Researcher: The target is a glycosyltransferase from Helicobacter, possibly just one domain of it.

Target sequence: MQEIIPIVVAFDNNYCIPAGVSLYSMLANAKRERERERVKLFYKIHCLVENLSAENVAKLEETIAPFSAFSSIEFLDITDKELEPRHNYRKLDPLIASEIKKLYLKLNAFSQKRFSKMIMCRFFFASLFPQYDKMIMFDVDTLFVGDISESFFIPLGTHYFGAVREKDLIAINRNSAIK

Starting minibinder sequence: MKVKIEIIEKKDGEVEPSLVLLFYLEDKDKMYKFSSVTVPPEDVKNTLKKAEEAAKGVPGAKEFEYSIK

Modeller: Every structure and effect discussed here comes from computational prediction, and none is measured.

Researcher: The first variant has S35R and G57A. Binder loop residue S35 hydrogen-bonds to the backbone of target D141, while helix residue G57 grazes target Y24 and T63. Do the edits compromise predicted binding relative to the start?

Modeller: No, they bring a large predicted improvement, and this becomes the current lead. R35 keeps a backbone hydrogen bond to D141 and forms salt bridges with target D139 and D141. A57 packs against Y24, its backbone hydrogen-bonding to T63. Arginine plausibly suits the acidic loop, though either edit could be responsible.

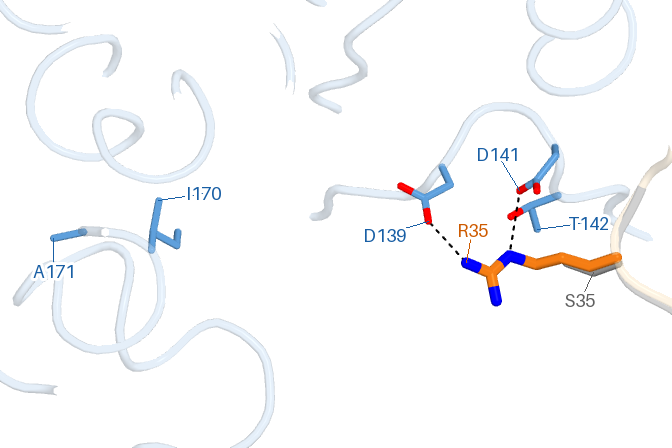
S35R near target D139 and D141, with the old side chain gray, the new one orange and target residues blue. The close-ups each come from a single predicted structure, whose polar contacts are dashed; the text counts only contacts that most of the models share.

Researcher: Next are K30E and V58R. Binder K30, on a strand, now only brushes target N14, and loop residue V58 rests on target I17, G20 and V21. Which way does predicted binding move?

Modeller: Sharply downward. E30 has no steady contact. R58 still reaches I17, but puts a positive charge near target K59, so repulsion may contribute.

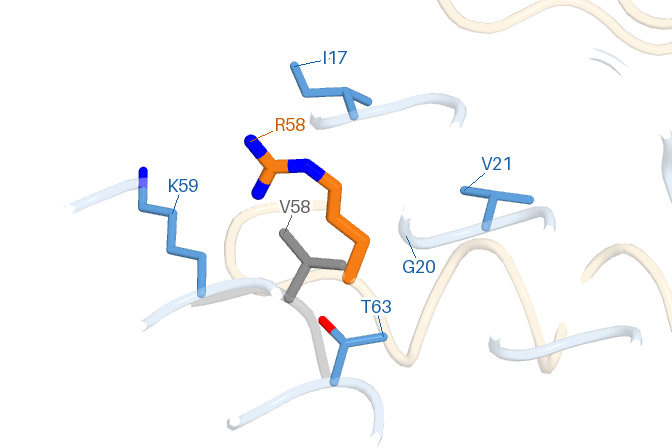
V58R with target I17, G20, V21, K59 and T63.

Researcher: With K30S and A51S, K30 again gives up its light touch on target N14, and helix residue A51 barely reaches target L143. Would one anticipate weaker binding than the current lead's?

Modeller: Yes, much weaker binding is anticipated. S30 loses contact, S51 only grazes L143, and binder K50 lets go of target V145. A hydroxyl may suit the leucine's surroundings poorly, but the edited residues' faint contacts hardly explain so large a drop.

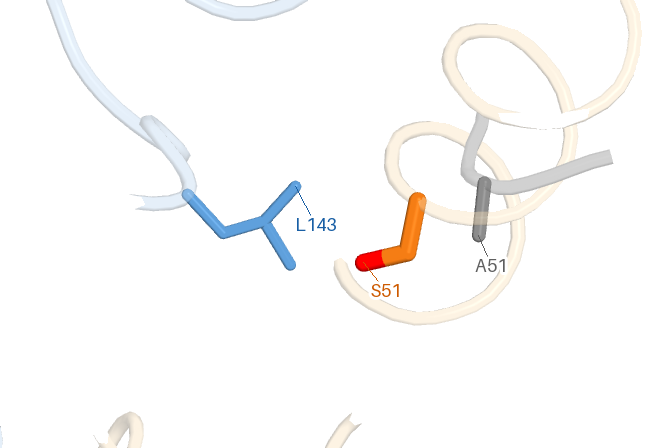
A51S beside target L143.

Researcher: Binder Y32 hydrogen-bonds to the backbone of target N14 and packs on P18, while V37, on another strand, covers target V145. Is Y32F with V37A favourable?

Modeller: No, it is predicted to be unfavourable. F32 lies against target N14, Y15 and P18 but has no hydroxyl for the hydrogen bond, and A37 falls short of V145. Either loss could matter.

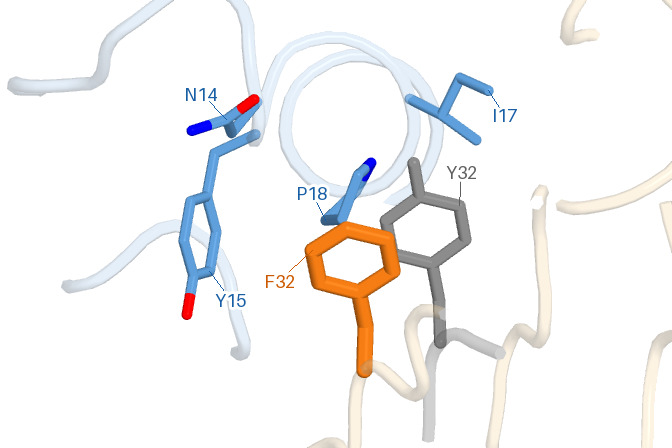
Y32F with target N14, Y15, I17 and P18.

Researcher: Y32K replaces that same tyrosine, and K33R changes its strand neighbour, which skims target D141. Do they render the binder less effective?

Modeller: Yes, far less effective in the prediction. Neither new residue holds a steady contact, the binder shifts, and its R35 loses the salt bridge to target D139. The tyrosine may help fix the binder's orientation in a way flexible lysine cannot.

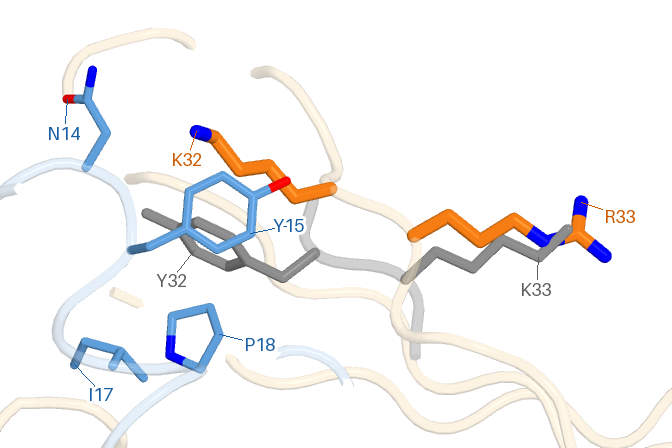
Y32K and K33R, with target N14, Y15, I17 and P18.

Researcher: A51K and E53P both fall in the binder's helix, where A51 grazes target L143 and E53 grazes target Y24. Does the binder attach better afterwards?

Modeller: No, it is expected to attach much less well. Its placement is too uncertain to read contacts from. Proline could disrupt the helix, and lysine would bring charge to a hydrophobic spot.

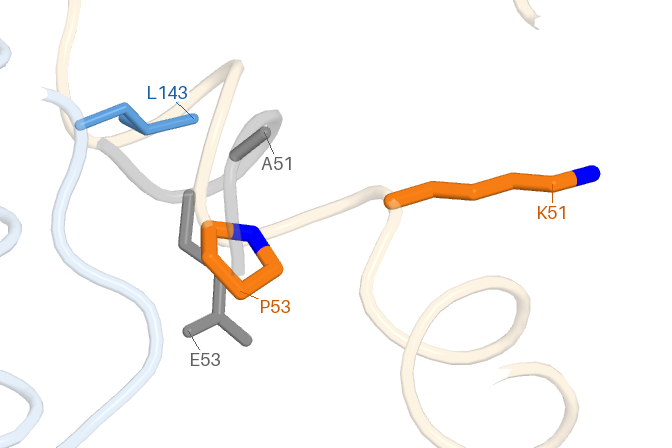
A51K and E53P laid onto the earlier design's pose, near target L143.

Researcher: Now F23V and E53L. Binder strand residue F23 packs against target L143, and E53 is at the edge of target Y24. Does this compromise binding?

Modeller: Yes, the prediction is weaker. V23 scarcely reaches L143, and L53 gets no better hold on Y24. Binder K30 regains a hydrogen bond to target N14, but losing the ring's hydrophobic coverage probably counts for more.

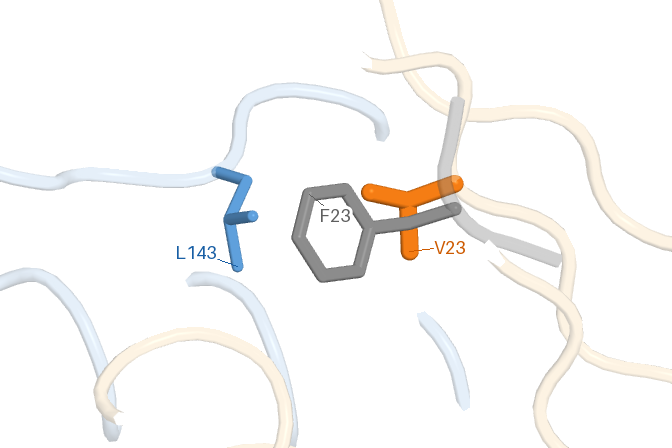
F23V beside target L143.

Researcher: Binder loop residue F34 sits on target P18, V21 and D141, and helix residue A55 just touches V21. In which direction do F34M and A55E move binding?

Modeller: Steeply downward, by prediction. M34 retains P18 and D141 but loses V21, which E55 only brushes. Methionine may fill the space less well than a ring, and glutamate may be unwelcome beside valine.

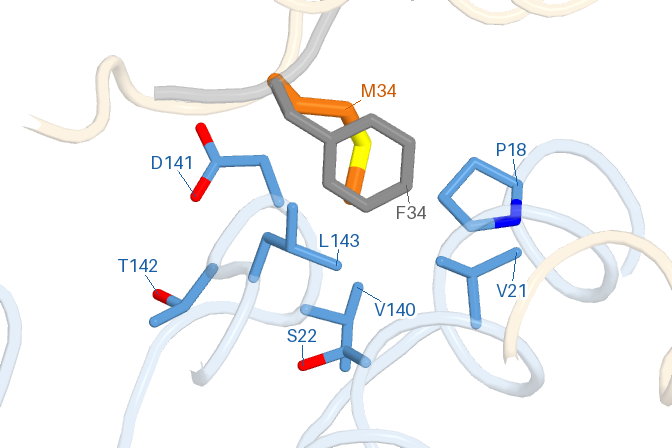
F34M with target P18, V21 and residues V140 to L143.

Researcher: F23H changes the binder's ring on target L143, and R35L replaces the arginine paired with target D139 and D141. Would one expect this variant to bind less well?

Modeller: Yes, far weaker binding is expected. H23 makes no steady contact, and L35 packs on D141 and L143 without salt bridges. The pose shifts, and binder Y32 comes away from target N14 and P18. Both hydrophobic coverage and charge pairing suffer, so the cause may be shared.

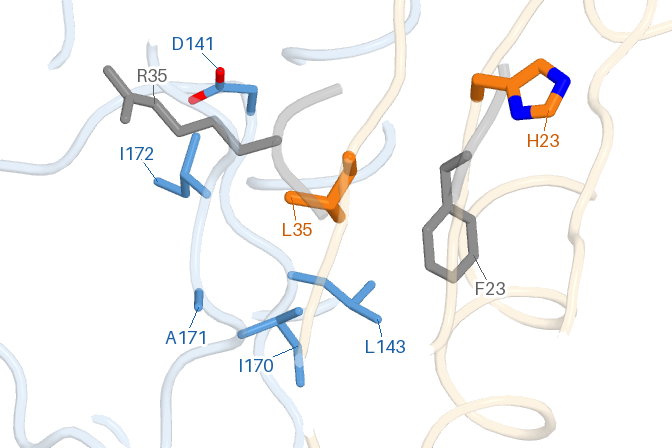
R35L and F23H near target D141 and L143, with the old binder laid onto the new pose.

Researcher: Take A51I and V58A. Binder A51 hardly meets target L143, whereas V58 packs on target I17, G20 and V21. Is the change favourable?

Modeller: Yes, it is predicted to be favourable, and both edits join the current lead. I51 packs on L143. A58 makes only light contacts, but neighbouring binder P59 settles onto target C16, I17 and G20. Isoleucine may fill a gap while alanine lets the loop reseat, though their effects aren't separated.

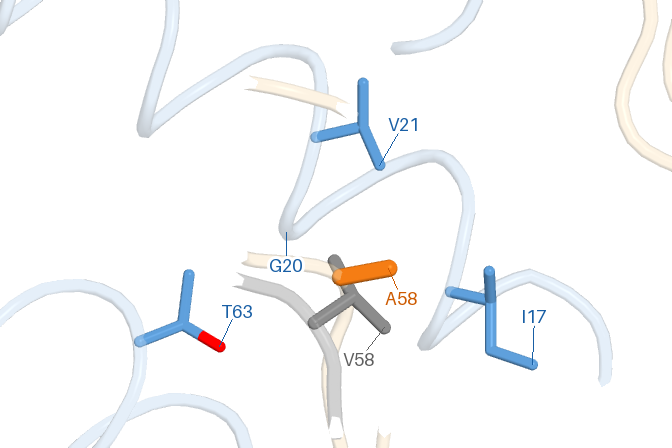
V58A with target I17, G20, V21 and T63.

Researcher: Then come E53D and P59L. Binder E53 skims target Y24, and P59 now nestles against target C16, I17, G20, K59 and L60. Is the binder rendered less effective?

Modeller: Yes, the predicted loss is large. D53 still skims Y24, while L59 touches only target I17 and V21, and binder A57 loses its hydrogen bond to target T63. Proline's compact, rigid ring may be what seats this loop, and aspartate is also a poorer helix former than glutamate.

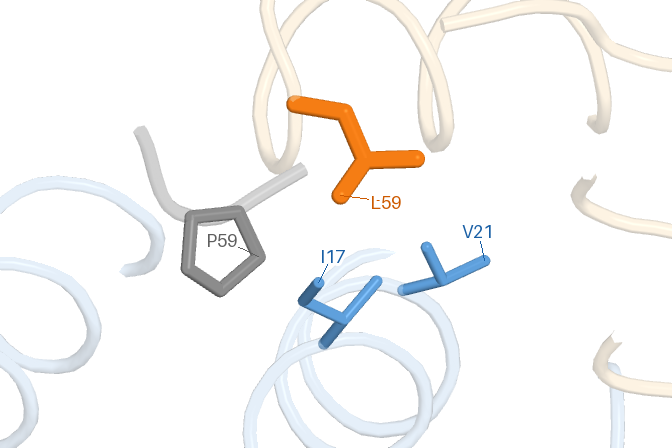
P59L with target I17 and V21, the old binder laid onto the new pose.

Researcher: In the binder's helix, K50 packs on target N29 and V145, hydrogen-bonding to N29 and the V145 backbone, and A54 lies against target S25. After K50D and A54V, does it attach better?

Modeller: No, much less well in the prediction, and no reliable pose emerges. Aspartate lacks lysine's reach and cannot donate those hydrogen bonds, while branched valine may crowd S25.

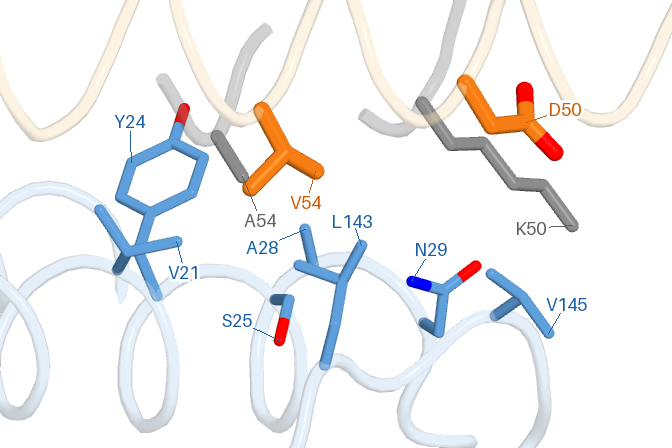
A54V and K50D, with target residues including S25, N29 and V145.

Researcher: In the current lead, R35 forms salt bridges with target D168 as well as D139 and D141, and A54 rests on target S25. Do R35Y and A54S compromise binding?

Modeller: Yes, severely, according to the prediction. Y35 packs along target D141, T142 and L143, and S54 stays on S25. As with leucine at 35, packing seems a poor substitute for charge pairing, although the serine may contribute.

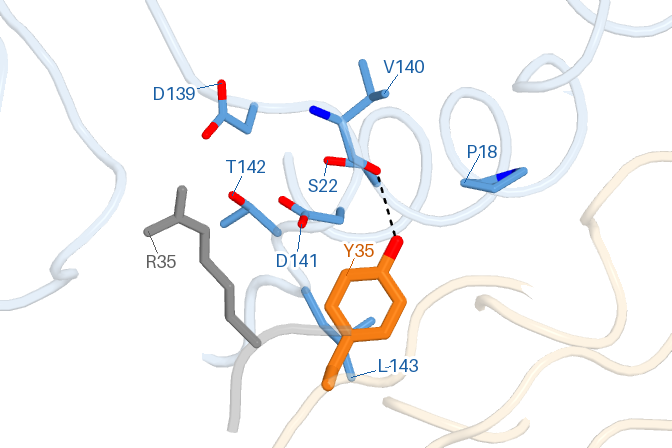
R35Y with target P18, S22 and residues D139 to L143.

Researcher: Binder strand residue L25 packs on target V21, and A58 lightly touches target I17, V21 and T63. Where does binding go with L25I and A58Y?

Modeller: Nowhere much; predicted binding stays about flat, and the current lead is kept. I25 moves to I17, and Y58 covers target C16, I17, G20 and K59. Binder P59 gives up C16 and I17, and binder A57 loses its bond to T63, so contacts appear to be traded rather than added.

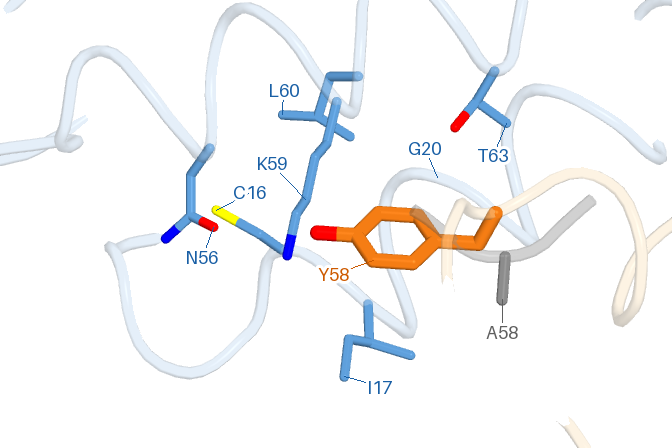
A58Y with target C16, I17, G20, K59 and their neighbours.

Researcher: F34G removes the binder's ring from target P18, V21 and D141, and K50F replaces the lysine bonded to target N29 and V145. Would one anticipate weaker binding?

Modeller: Yes, far weaker binding is anticipated, with no trustworthy placement on the target. Glycine probably leaves a hollow and loosens the loop, and phenylalanine cannot make lysine's hydrogen bonds.

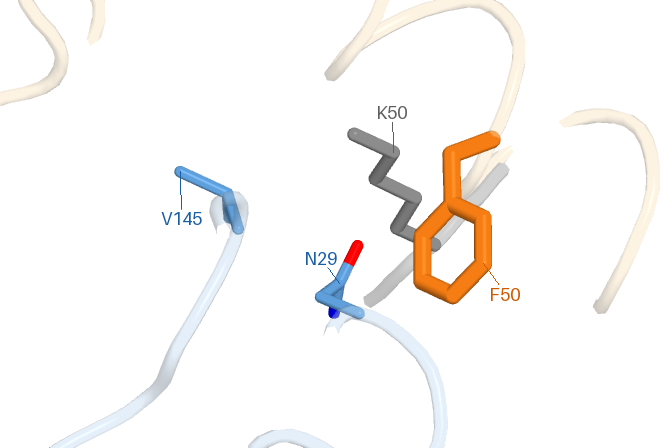
K50F laid onto the earlier design's pose, with target N29 and V145.

Researcher: Binder K30 hydrogen-bonds to target N14 in the current lead, and P59 lies on target C16, I17, G20, K59 and L60. Are K30L and P59F favourable?

Modeller: No, they are predicted to be unfavourable. L30 has no steady contact. F59 keeps most of proline's partners but loses G20, and binder A57 again loses its bond to target T63. The missing hydrogen bonds may outweigh the ring's packing.

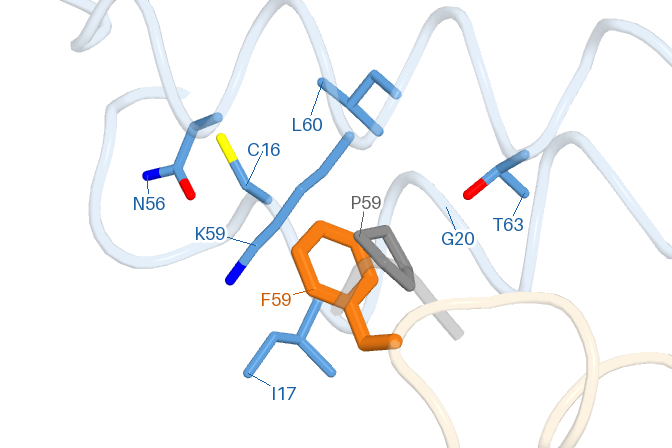
P59F with target C16, I17, G20, K59, L60 and their neighbours.

Researcher: Binder K33 brushes target D141, and E53 brushes target Y24. Do K33R and E53V render the binder less effective?

Modeller: No, it is predicted to be about equally effective, so the current lead stands. R33 grazes target D141 and I178, and V53 packs on Y24. Both positions seem peripheral, which points to Y32K as the likelier cause of the earlier drop alongside K33R.

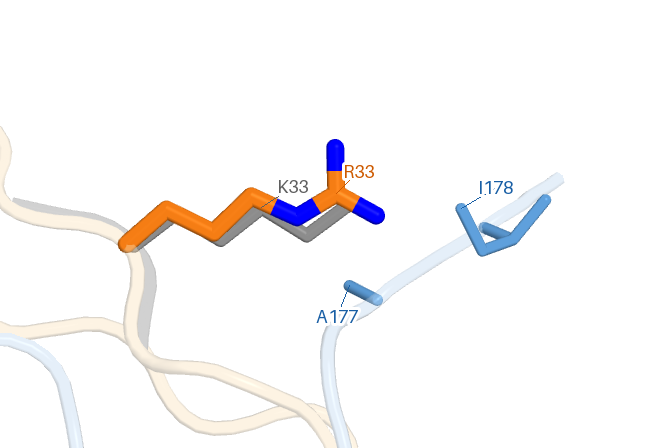
K33R near target A177 and I178.

Researcher: Which design is best overall?

Modeller: The one carrying S35R, G57A, A51I and V58A. It has a confidently modelled interface and is predicted to bind far better than the start.

Final sequence: MKVKIEIIEKKDGEVEPSLVLLFYLEDKDKMYKFRSVTVPPEDVKNTLKKIEEAAKAAPGAKEFEYSIK

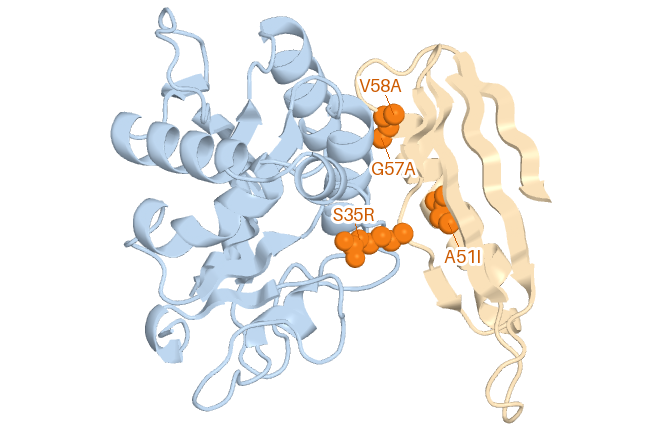
The final complex, with the target pale blue, the binder pale orange and side chains that differ from the start as orange spheres.

Researcher: What does this target want from a binder?

Modeller: Since the edits come in pairs, preferences at single positions are inferences. The predictions favour arginine at binder position 35, facing target D139, D141 and D168, with hydrophobic packing nearby: binder F34 on target P18 and V21, binder F23 and I51 on target L143, and binder V37 on target L143 and V145.

They also favour hydrogen-bond donors at the edges, with binder Y32 and K30 at target N14, and binder K50 at target N29 and V145. Against the target's helices, compact residues fit well: binder A54 on S25, A57 on Y24 and T63, and P59 beside C16, I17 and G20. Binder position 58 accommodates alanine or tyrosine, and 33 and 53 allow some variation.

The predictions argue against uncharged residues at binder position 35, losing the rings at 23, 32 or 34, replacing K30, K50 or P59, polar residues at 51, positive charge at 58 near target K59, and proline within the binder's helix.